# Nanobody design against a cold shock domain protein

The target is a cold shock domain-containing protein from Actinomycetes.

Target sequence, possibly one domain of the protein: MPARGGEGVVARYDADRGFGFITPDAGGDDLFLHVSVIVGSESLEKGDRVRYKVRQSDRGPQADRVERL

Starting nanobody, numbered sequentially along the chain: EVQLVESGGGLVQPGGSLRLSCAASGRTFDIIISGWFRQAPGKGRELVASINNDFGATYYPDSVEGRFTISRDNAKRMVYLQMNSLRAEDTAVYYCAADEVSYSGDWTEYWGQGTQVTVSS

Predicted structure:
Amino acid sequence: MPARGGEGVVARYDADRGFGFITPDAGGDDLFLHVSVIVGSESLEKGDRVRYKVRQSDRGPQADRVERL
Amino acid sequence: EVQLVESGGGLVQPGGSLRLSCAASGRTFDIIISGWFRQAPGKGRELVASINNDFGATYYPDSVEGRFTISRDNAKRMVYLQMNSLRAEDTAVYYCAADEVSYSGDWTEYWGQGTQVTVSS
């Protein structure tokens, strides 16, 4: 199944712990992101607009290849 | 409820290696992130390694990248930190941490009590 993606807004990002959440423009539940999937060296903060892919796990979807717009 | 217990700290020479272990017990199934933090005297606690338990992807800050490696053994409920090429500035108390995170944005963090690593000649 191909990965899905979209655009959204960072709802929360904890730089000290290395994770956060994206609110998708398309709706639905906020999407978990781990620091390892952020493209480039820039950190994220609440309110940033991002482009992302979706990667499925047994516990549900997670963001992948998160890029600040 | 999750309990974390670190071990493996000690005194080591500069350039040496040390492997820390973190044993987890309790309800560990929902732990999505495991990590290691350190705190030197008079400084804040900083992340030194993080692993996404679903995919195995890791993250290291520049200060330790290439020298530290986080790994896990899910069957034994263990998380490890391999520390190579140790320097005096790596001297700190090292903490194992775990994050239980729901996709609704709620989370609970768990911490061990810490293990001392001292790098001195």

All structures and outcomes here are model predictions; none comes from an experiment.

## Round 1: D54I, A98W

With D54I in CDR2 and A98W in CDR3, the nanobody is predicted to bind more weakly, and the starting sequence remains the working design. The binder's D54 lies against the target's loop residues S57 and R59, forming a salt bridge with R59 and a hydrogen bond to nearby Q62. Isoleucine can make neither bond. Tryptophan, meanwhile, adds considerable bulk where alanine only grazes target R17. The variant has no reliable modelled placement, so either explanation is tentative.

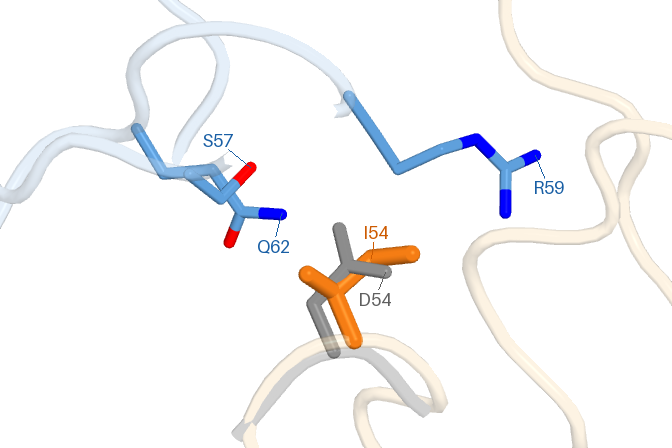
D54I near target S57, R59 and Q62, with the old side chain in gray, the new one in orange and target residues in blue. These views use one predicted model apiece and draw its polar contacts as dashes; the discussion ignores those that don't recur across predictions.

## Round 2: Y59W

The CDR2 swap Y59W has a positive predicted effect and enters the working design. Tyrosine rests on V35, in a short helical stretch of the target. Tryptophan keeps that contact and extends to S36. Its larger double ring probably covers this small, uncharged patch more fully.

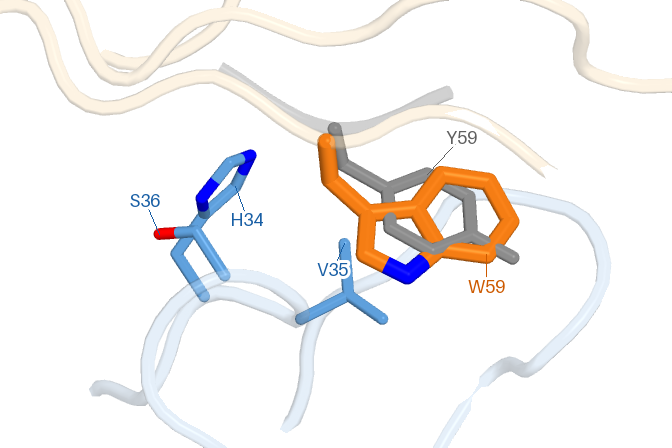
Y59W with target H34, V35 and S36.

## Round 3: A57K, D99L

Combining A57K in CDR2 with D99L in CDR3 gives a design predicted to bind more tightly, and both swaps are kept. Alanine hardly reaches target H34 and S36, whereas lysine lies along S36 and hydrogen-bonds to its backbone. At binder position 99, leucine gives up the aspartate's salt bridge with target R17 but stays against target F19, an aromatic ring that should suit a nonpolar neighbour. The gain could come from either swap, but the design evidently can do without that salt bridge.

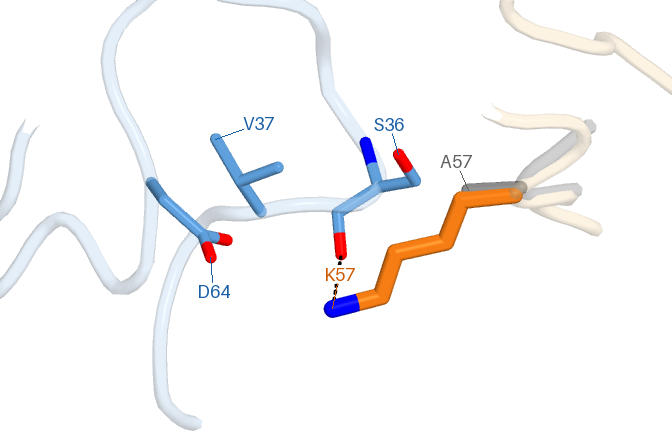
A57K with target S36, V37 and D64.

## Round 4: I33Q

I33Q, in CDR1, leaves predicted binding about the same and is not adopted. Isoleucine sits against F19, F32 and H34 on the target's strands. Glutamine retains only H34 but hydrogen-bonds to the backbone of target R17. Small adjustments appear elsewhere, including binder I32 reaching target Q62. The new contacts seem roughly to offset the lost hydrophobic packing.

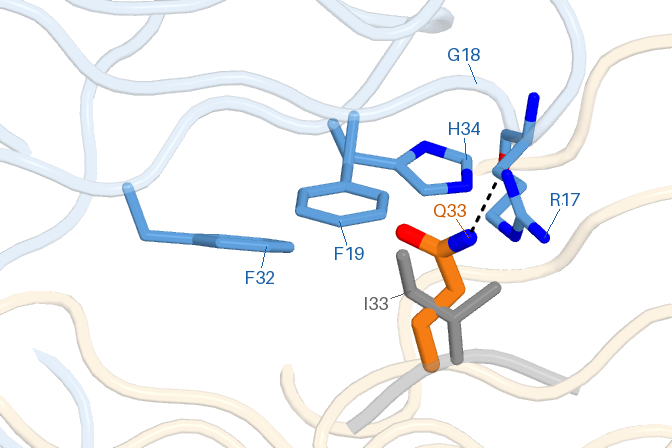
I33Q with target R17, G18, F19, F32 and H34.

## Round 5: D30A, I51L, N52T, D54S

This round makes D30A in CDR1 and I51L, N52T and D54S in CDR2. The predicted effect is strongly negative, and all are discarded. Binder positions 30 and 51 are peripheral, although A30 picks up a backbone hydrogen bond to target R59. T52 still touches target H34 but lacks the asparagine's hydrogen bond to Q62. S54 keeps its own bond to Q62 while losing target S57 and R59, salt bridge included. Binder I31 and I32 also lose contacts with R59. A looser hold on this target loop is a plausible cause, though no swap is isolated.

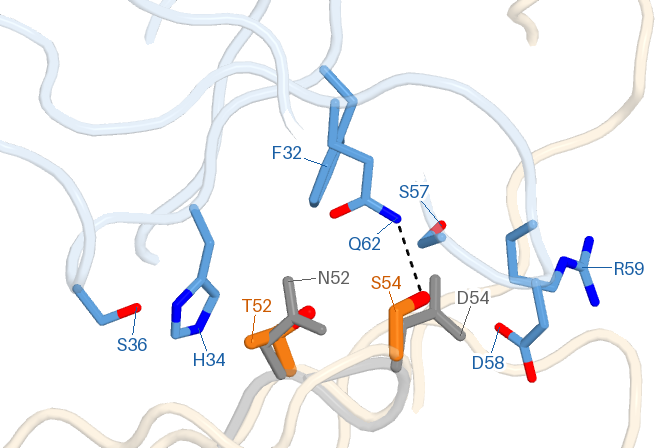
D54S and N52T with target F32, H34, S36, S57, D58, R59 and Q62.

## Round 6: D30Q, N52K, K57T, Y103E

A variant carrying D30Q, N52K, K57T and Y103E is predicted to bind much more weakly and is dropped. It cannot be placed confidently, so only the old contacts offer clues. Lysine may be too long for the binder's N52 site beside target H34 and Q62. Threonine probably lacks the reach of binder K57 toward target S36, and glutamate removes the CDR3 ring that lies on target R59, G60 and P61.

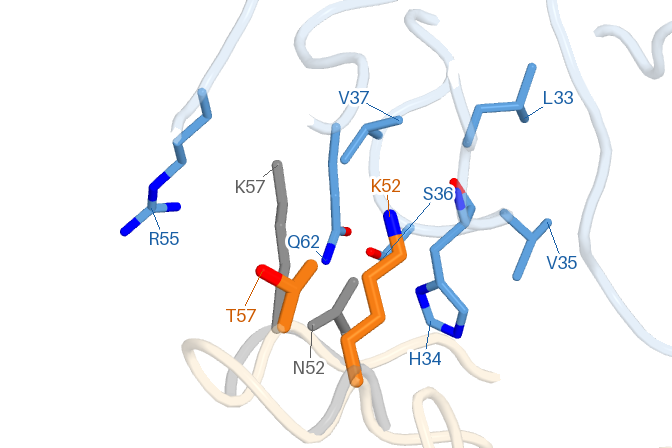
N52K and K57T, laid onto the earlier design's pose, with target L33, H34, V35, S36, V37, R55 and Q62.

## Round 7: D30E

For D30E in CDR1, the predicted effect is neutral, so the working design keeps D30. Both acidic side chains only brush target R59, and the extra length yields no salt bridge. Elsewhere, binder Y103 gains a hydrogen bond to the backbone of target R59, while binder K57 loses its bond to target S36. Position 30 appears too peripheral for such a conservative swap to matter.

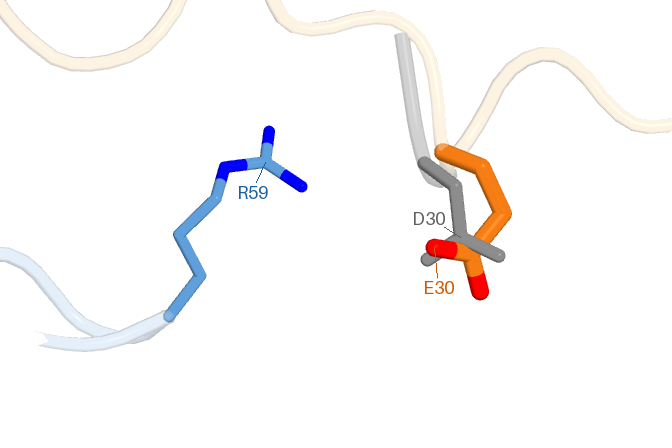
D30E with target R59.

## Round 8: F29M, S50D, F55Y, Y103F

Together, F29M, S50D, F55Y and Y103F have a strongly negative predicted effect, and none is retained. The model finds no convincing arrangement of the complex. S50D puts a charge where the binder's small serine hydrogen-bonds to target H34. F55Y adds a hydroxyl to a ring nestled against target R55, Q56, S57 and Q62, and Y103F takes one from a ring beside target P61. Binder F29 has little contact to lose. Which change does the damage is unresolved.

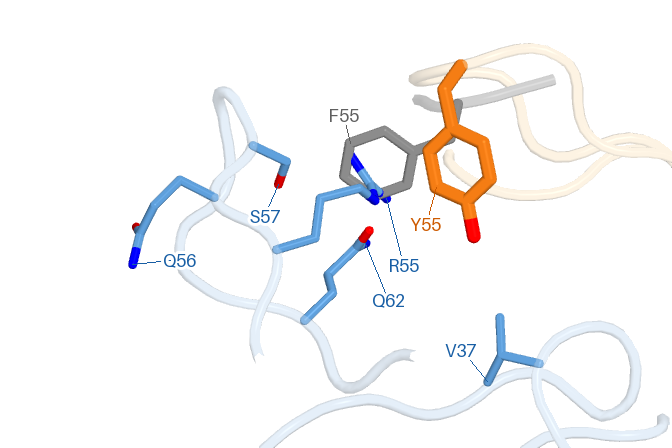
F55Y with target V37, R55, Q56, S57 and Q62.

## Round 9: V101Y

With V101Y in CDR3, the nanobody is predicted to bind about as tightly as before, and valine stays. Valine touches both F21 and F32 on the target's aromatic face. Tyrosine touches only F21, while binder L99 takes up contact with F32. The larger ring seems to redistribute the packing without improving it.

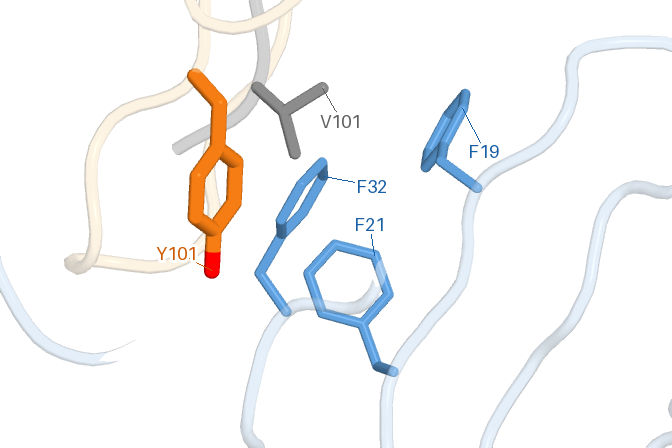
V101Y with target F19, F21 and F32.

## Round 10: F29S, I33Q, W107Y, E109F

Here F29S and I33Q in CDR1 join W107Y and E109F in CDR3. The result is predicted to bind more tightly and becomes the working design.

Y107 preserves the tryptophan's packing on target R12 and F19 and adds a hydrogen bond to R12. F109 gives up the glutamate's salt bridge with target R17 and lies against both R17 and F19, a setting where a ring can meet a flat guanidinium group and another aromatic. Q33 again bonds to the R17 backbone, and S29 remains marginal. Binder I32 and L99 gain target Q62 and F32 respectively, while binder D54 loses a hydrogen bond to target S57. Since I33Q alone is neutral, the CDR3 pair is a likely source of the gain, but it is not tested separately.

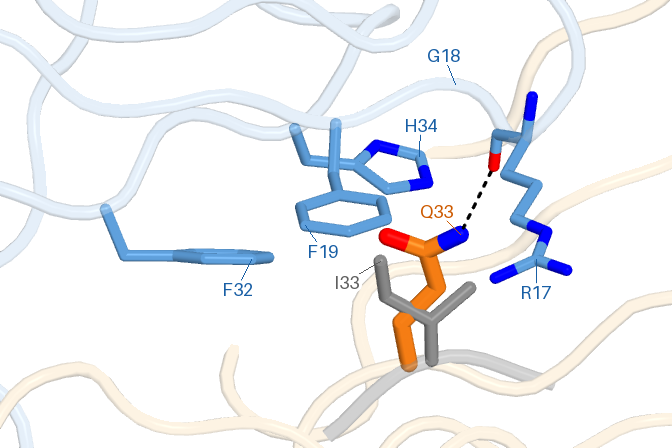
I33Q with target R17, G18, F19, F32 and H34.

## Round 11: Q33V, N52L, W59Y, F109Q

The set Q33V, N52L, W59Y and F109Q is predicted to weaken binding and is not carried forward. V33 exchanges the hydrogen bond to the target's R17 backbone for contact with target F32. L52 stays on target H34 but cannot bond to Q62. Y59 withdraws from target S36, undoing round 2, and Q109 scarcely reaches target R17 and F19. The losses are spread across the interface, and several may contribute.

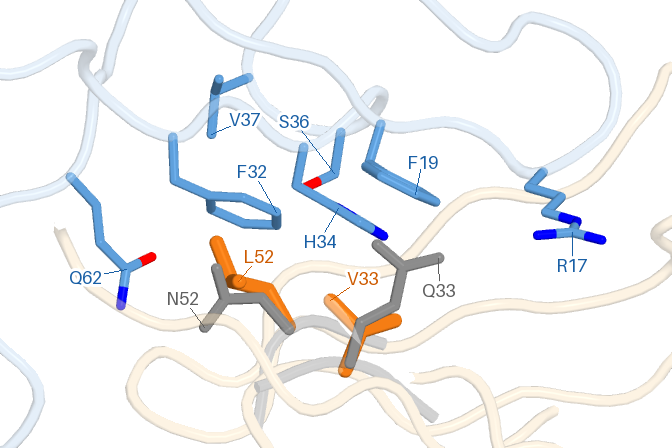
Q33V and N52L with target R17, F19, F32, H34, S36, V37 and Q62.

## Round 12: I32D, N52S, F55T, K57F

After I32D, N52S, F55T and K57F, the nanobody is predicted to bind far more weakly, so the working design stands. No trustworthy pose emerges. In the working design, binder I32, N52 and F55 all meet target Q62. The swaps make the first charged and shrink the other two, which could dismantle that cluster. Phenylalanine also cannot supply the lysine's side-chain hydrogen bond to the target's S36 backbone.

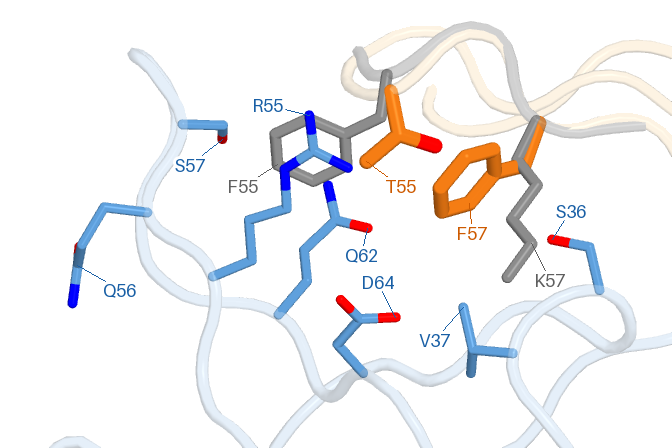
F55T and K57F, laid onto the earlier design's pose, with target S36, V37, R55, Q56, S57, Q62 and D64.

## Round 13: S50E, L99Y, Y107D, F109M

The predicted effect of S50E, L99Y, Y107D and F109M is strongly negative, and the variant is set aside. Its position on the target is uncertain. Binder L99, Y107 and F109 surround target F19, so enlarging one and stripping the rings from the others may disrupt their fit. S50E also brings a longer, charged side chain next to target H34. As in round 8, an acid at binder position 50 accompanies a large loss without being shown to cause it.

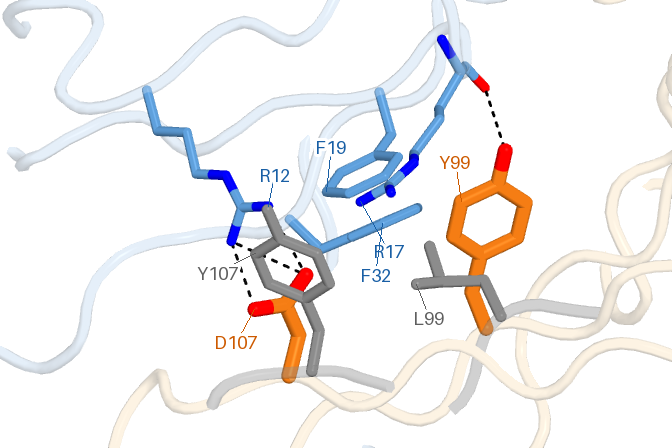
L99Y and Y107D with target R12, R17, F19 and F32.

## Round 14: S29R, F109N

Pairing S29R with F109N gives a nanobody predicted to bind more weakly; neither swap is kept. Binder residue 29 only skims target R59 before and after. N109 touches and hydrogen-bonds to target R17 but no longer reaches F19, and binder I32 slips off target Q62. The new hydrogen bond may be poor compensation for the ring, although adding a positive charge near target R59 could also hurt.

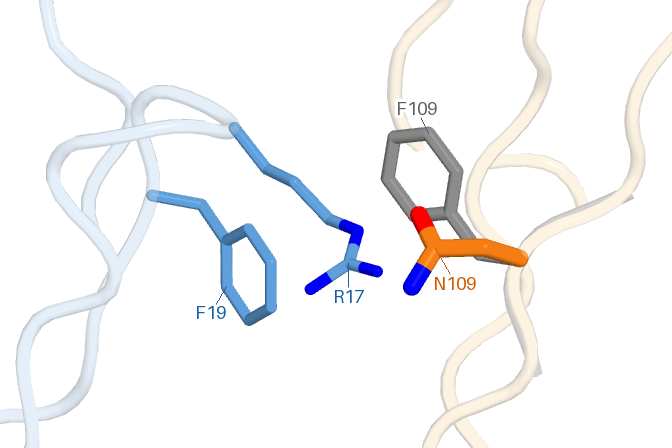
F109N with target R17 and F19.

## Round 15: I32S, W59Y

I32S with W59Y is predicted to bind much more weakly, leaving the working design unchanged. Isoleucine spans target F32, R59 and Q62, whereas serine reaches only F32. Tyrosine touches both target V35 and S36 this time, though with a smaller ring than tryptophan. Round 2 suggests that W59Y costs something, and losing the isoleucine's bulk probably adds to it.

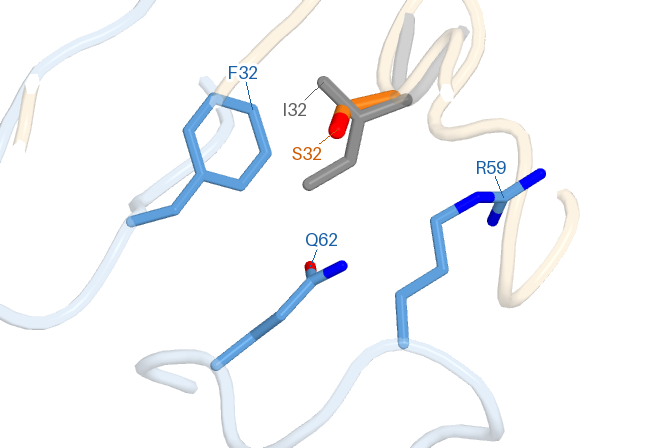
I32S with target F32, R59 and Q62.

## Round 16: W59N

On its own, W59N has a strongly negative predicted effect, and tryptophan is retained. Asparagine still touches target V35 but loses S36. Nearby, binder K57 trades its hydrogen bond to the S36 backbone for a salt bridge with target D64. Taken with round 2, this suggests that the target's helix favors a broad aromatic surface, which a small polar amide cannot provide.

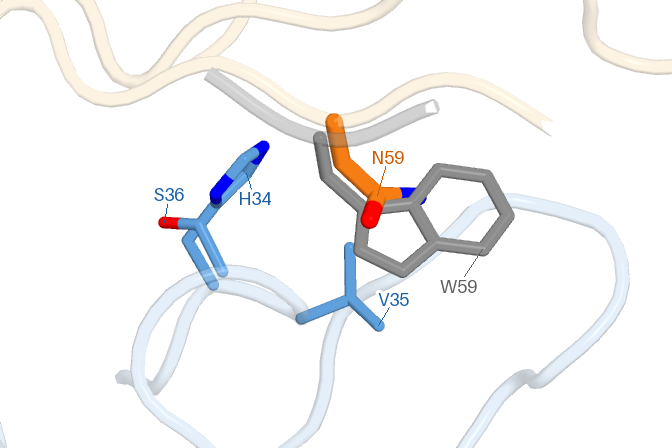
W59N with target H34, V35 and S36.

## Round 17: I32N, D54Y, W59Y, Y107F

The nanobody with I32N, D54Y, W59Y and Y107F is predicted to bind far more weakly and is not taken further. Its pose is too uncertain to read contacts from. The swaps put a polar group where binder I32 meets target F32, replace the aspartate that bonds to target Q62, shrink the ring on target V35 and remove the hydroxyl available to target R12. Any of these could contribute.

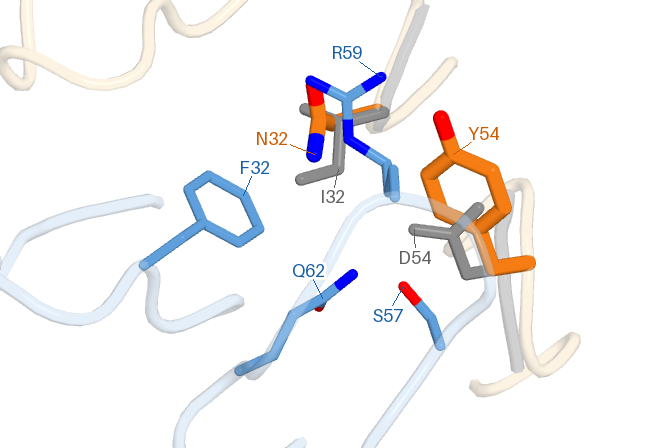
D54Y and I32N, laid onto the earlier design's pose, with target F32, S57, R59 and Q62.

## Round 18: I32N, Q33V

For the adjacent CDR1 swaps I32N and Q33V, the predicted effect is negative, and both are dropped. N32 makes only glancing contact with target F32, R59 and Q62. V33 rests on target F32 and H34 but loses the bond to the R17 backbone. Binder F55 also leaves target Q56, and binder K57 again trades its bond to target S36 for a salt bridge with D64. Because valine resembles the isoleucine tolerated at binder position 33, I32N is the likelier cause.

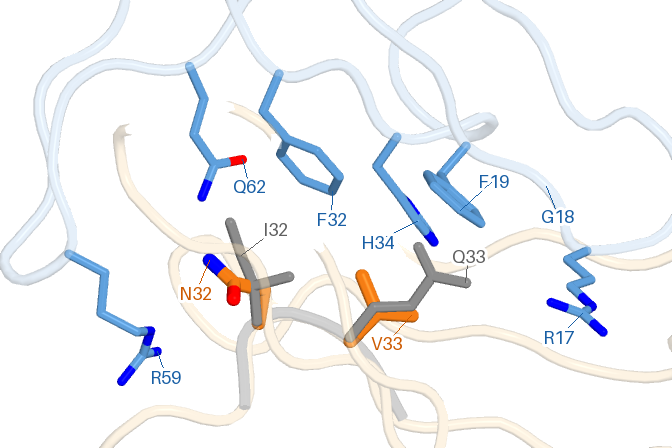
Q33V and I32N with target R17, G18, F19, F32, H34, R59 and Q62.

## Final design

The best design is the one from round 10, carrying F29S, I33Q, A57K, Y59W, D99L, W107Y and E109F. It is predicted to bind far more tightly than the starting nanobody, with a confidently modelled interface.

Final sequence: EVQLVESGGGLVQPGGSLRLSCAASGRTSDIIQSGWFRQAPGKGRELVASINNDFGKTWYPDSVEGRFTISRDNAKRMVYLQMNSLRAEDTAVYYCAALEVSYSGDYTFYWGQGTQVTVSS

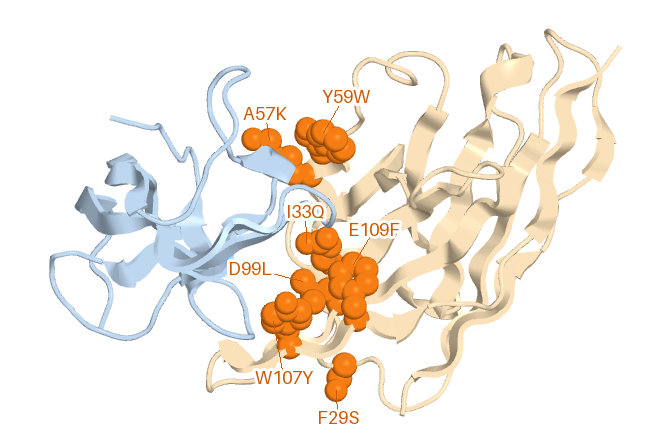
The whole final complex, with the target in pale blue, the binder in pale orange and side chains that differ from the start as orange spheres.

## What the target wants from a binder

The predictions favor nonpolar and aromatic cover for the target's F19, F21 and F32, supplied by binder L99, V101, Y107 and F109. Y107 also hydrogen-bonds to target R12. Salt bridges to target R17 appear dispensable when this packing is present.

At the target's V35 and S36, a large aromatic at binder position 59 has the clearest support: tryptophan outranks both tyrosine and asparagine in single swaps. Binder K57 complements it by reaching the S36 backbone.

Around target H34, Q62 and the R55 to R59 stretch, the favored arrangement combines hydrophobic I32 and F55 with short hydrogen-bonding side chains at binder S50, N52 and D54. Every variant altering these positions has a negative predicted effect, though always with multiple swaps. There is more latitude at binder 30 (aspartate or glutamate), 33 (isoleucine or glutamine) and 101 (valine or tyrosine).

The predictions argue against a small polar residue at binder position 59. More tentatively, they disfavor polar replacements at 32, amides at 109, acids at 50 and bulky nonpolar or aromatic residues at 54.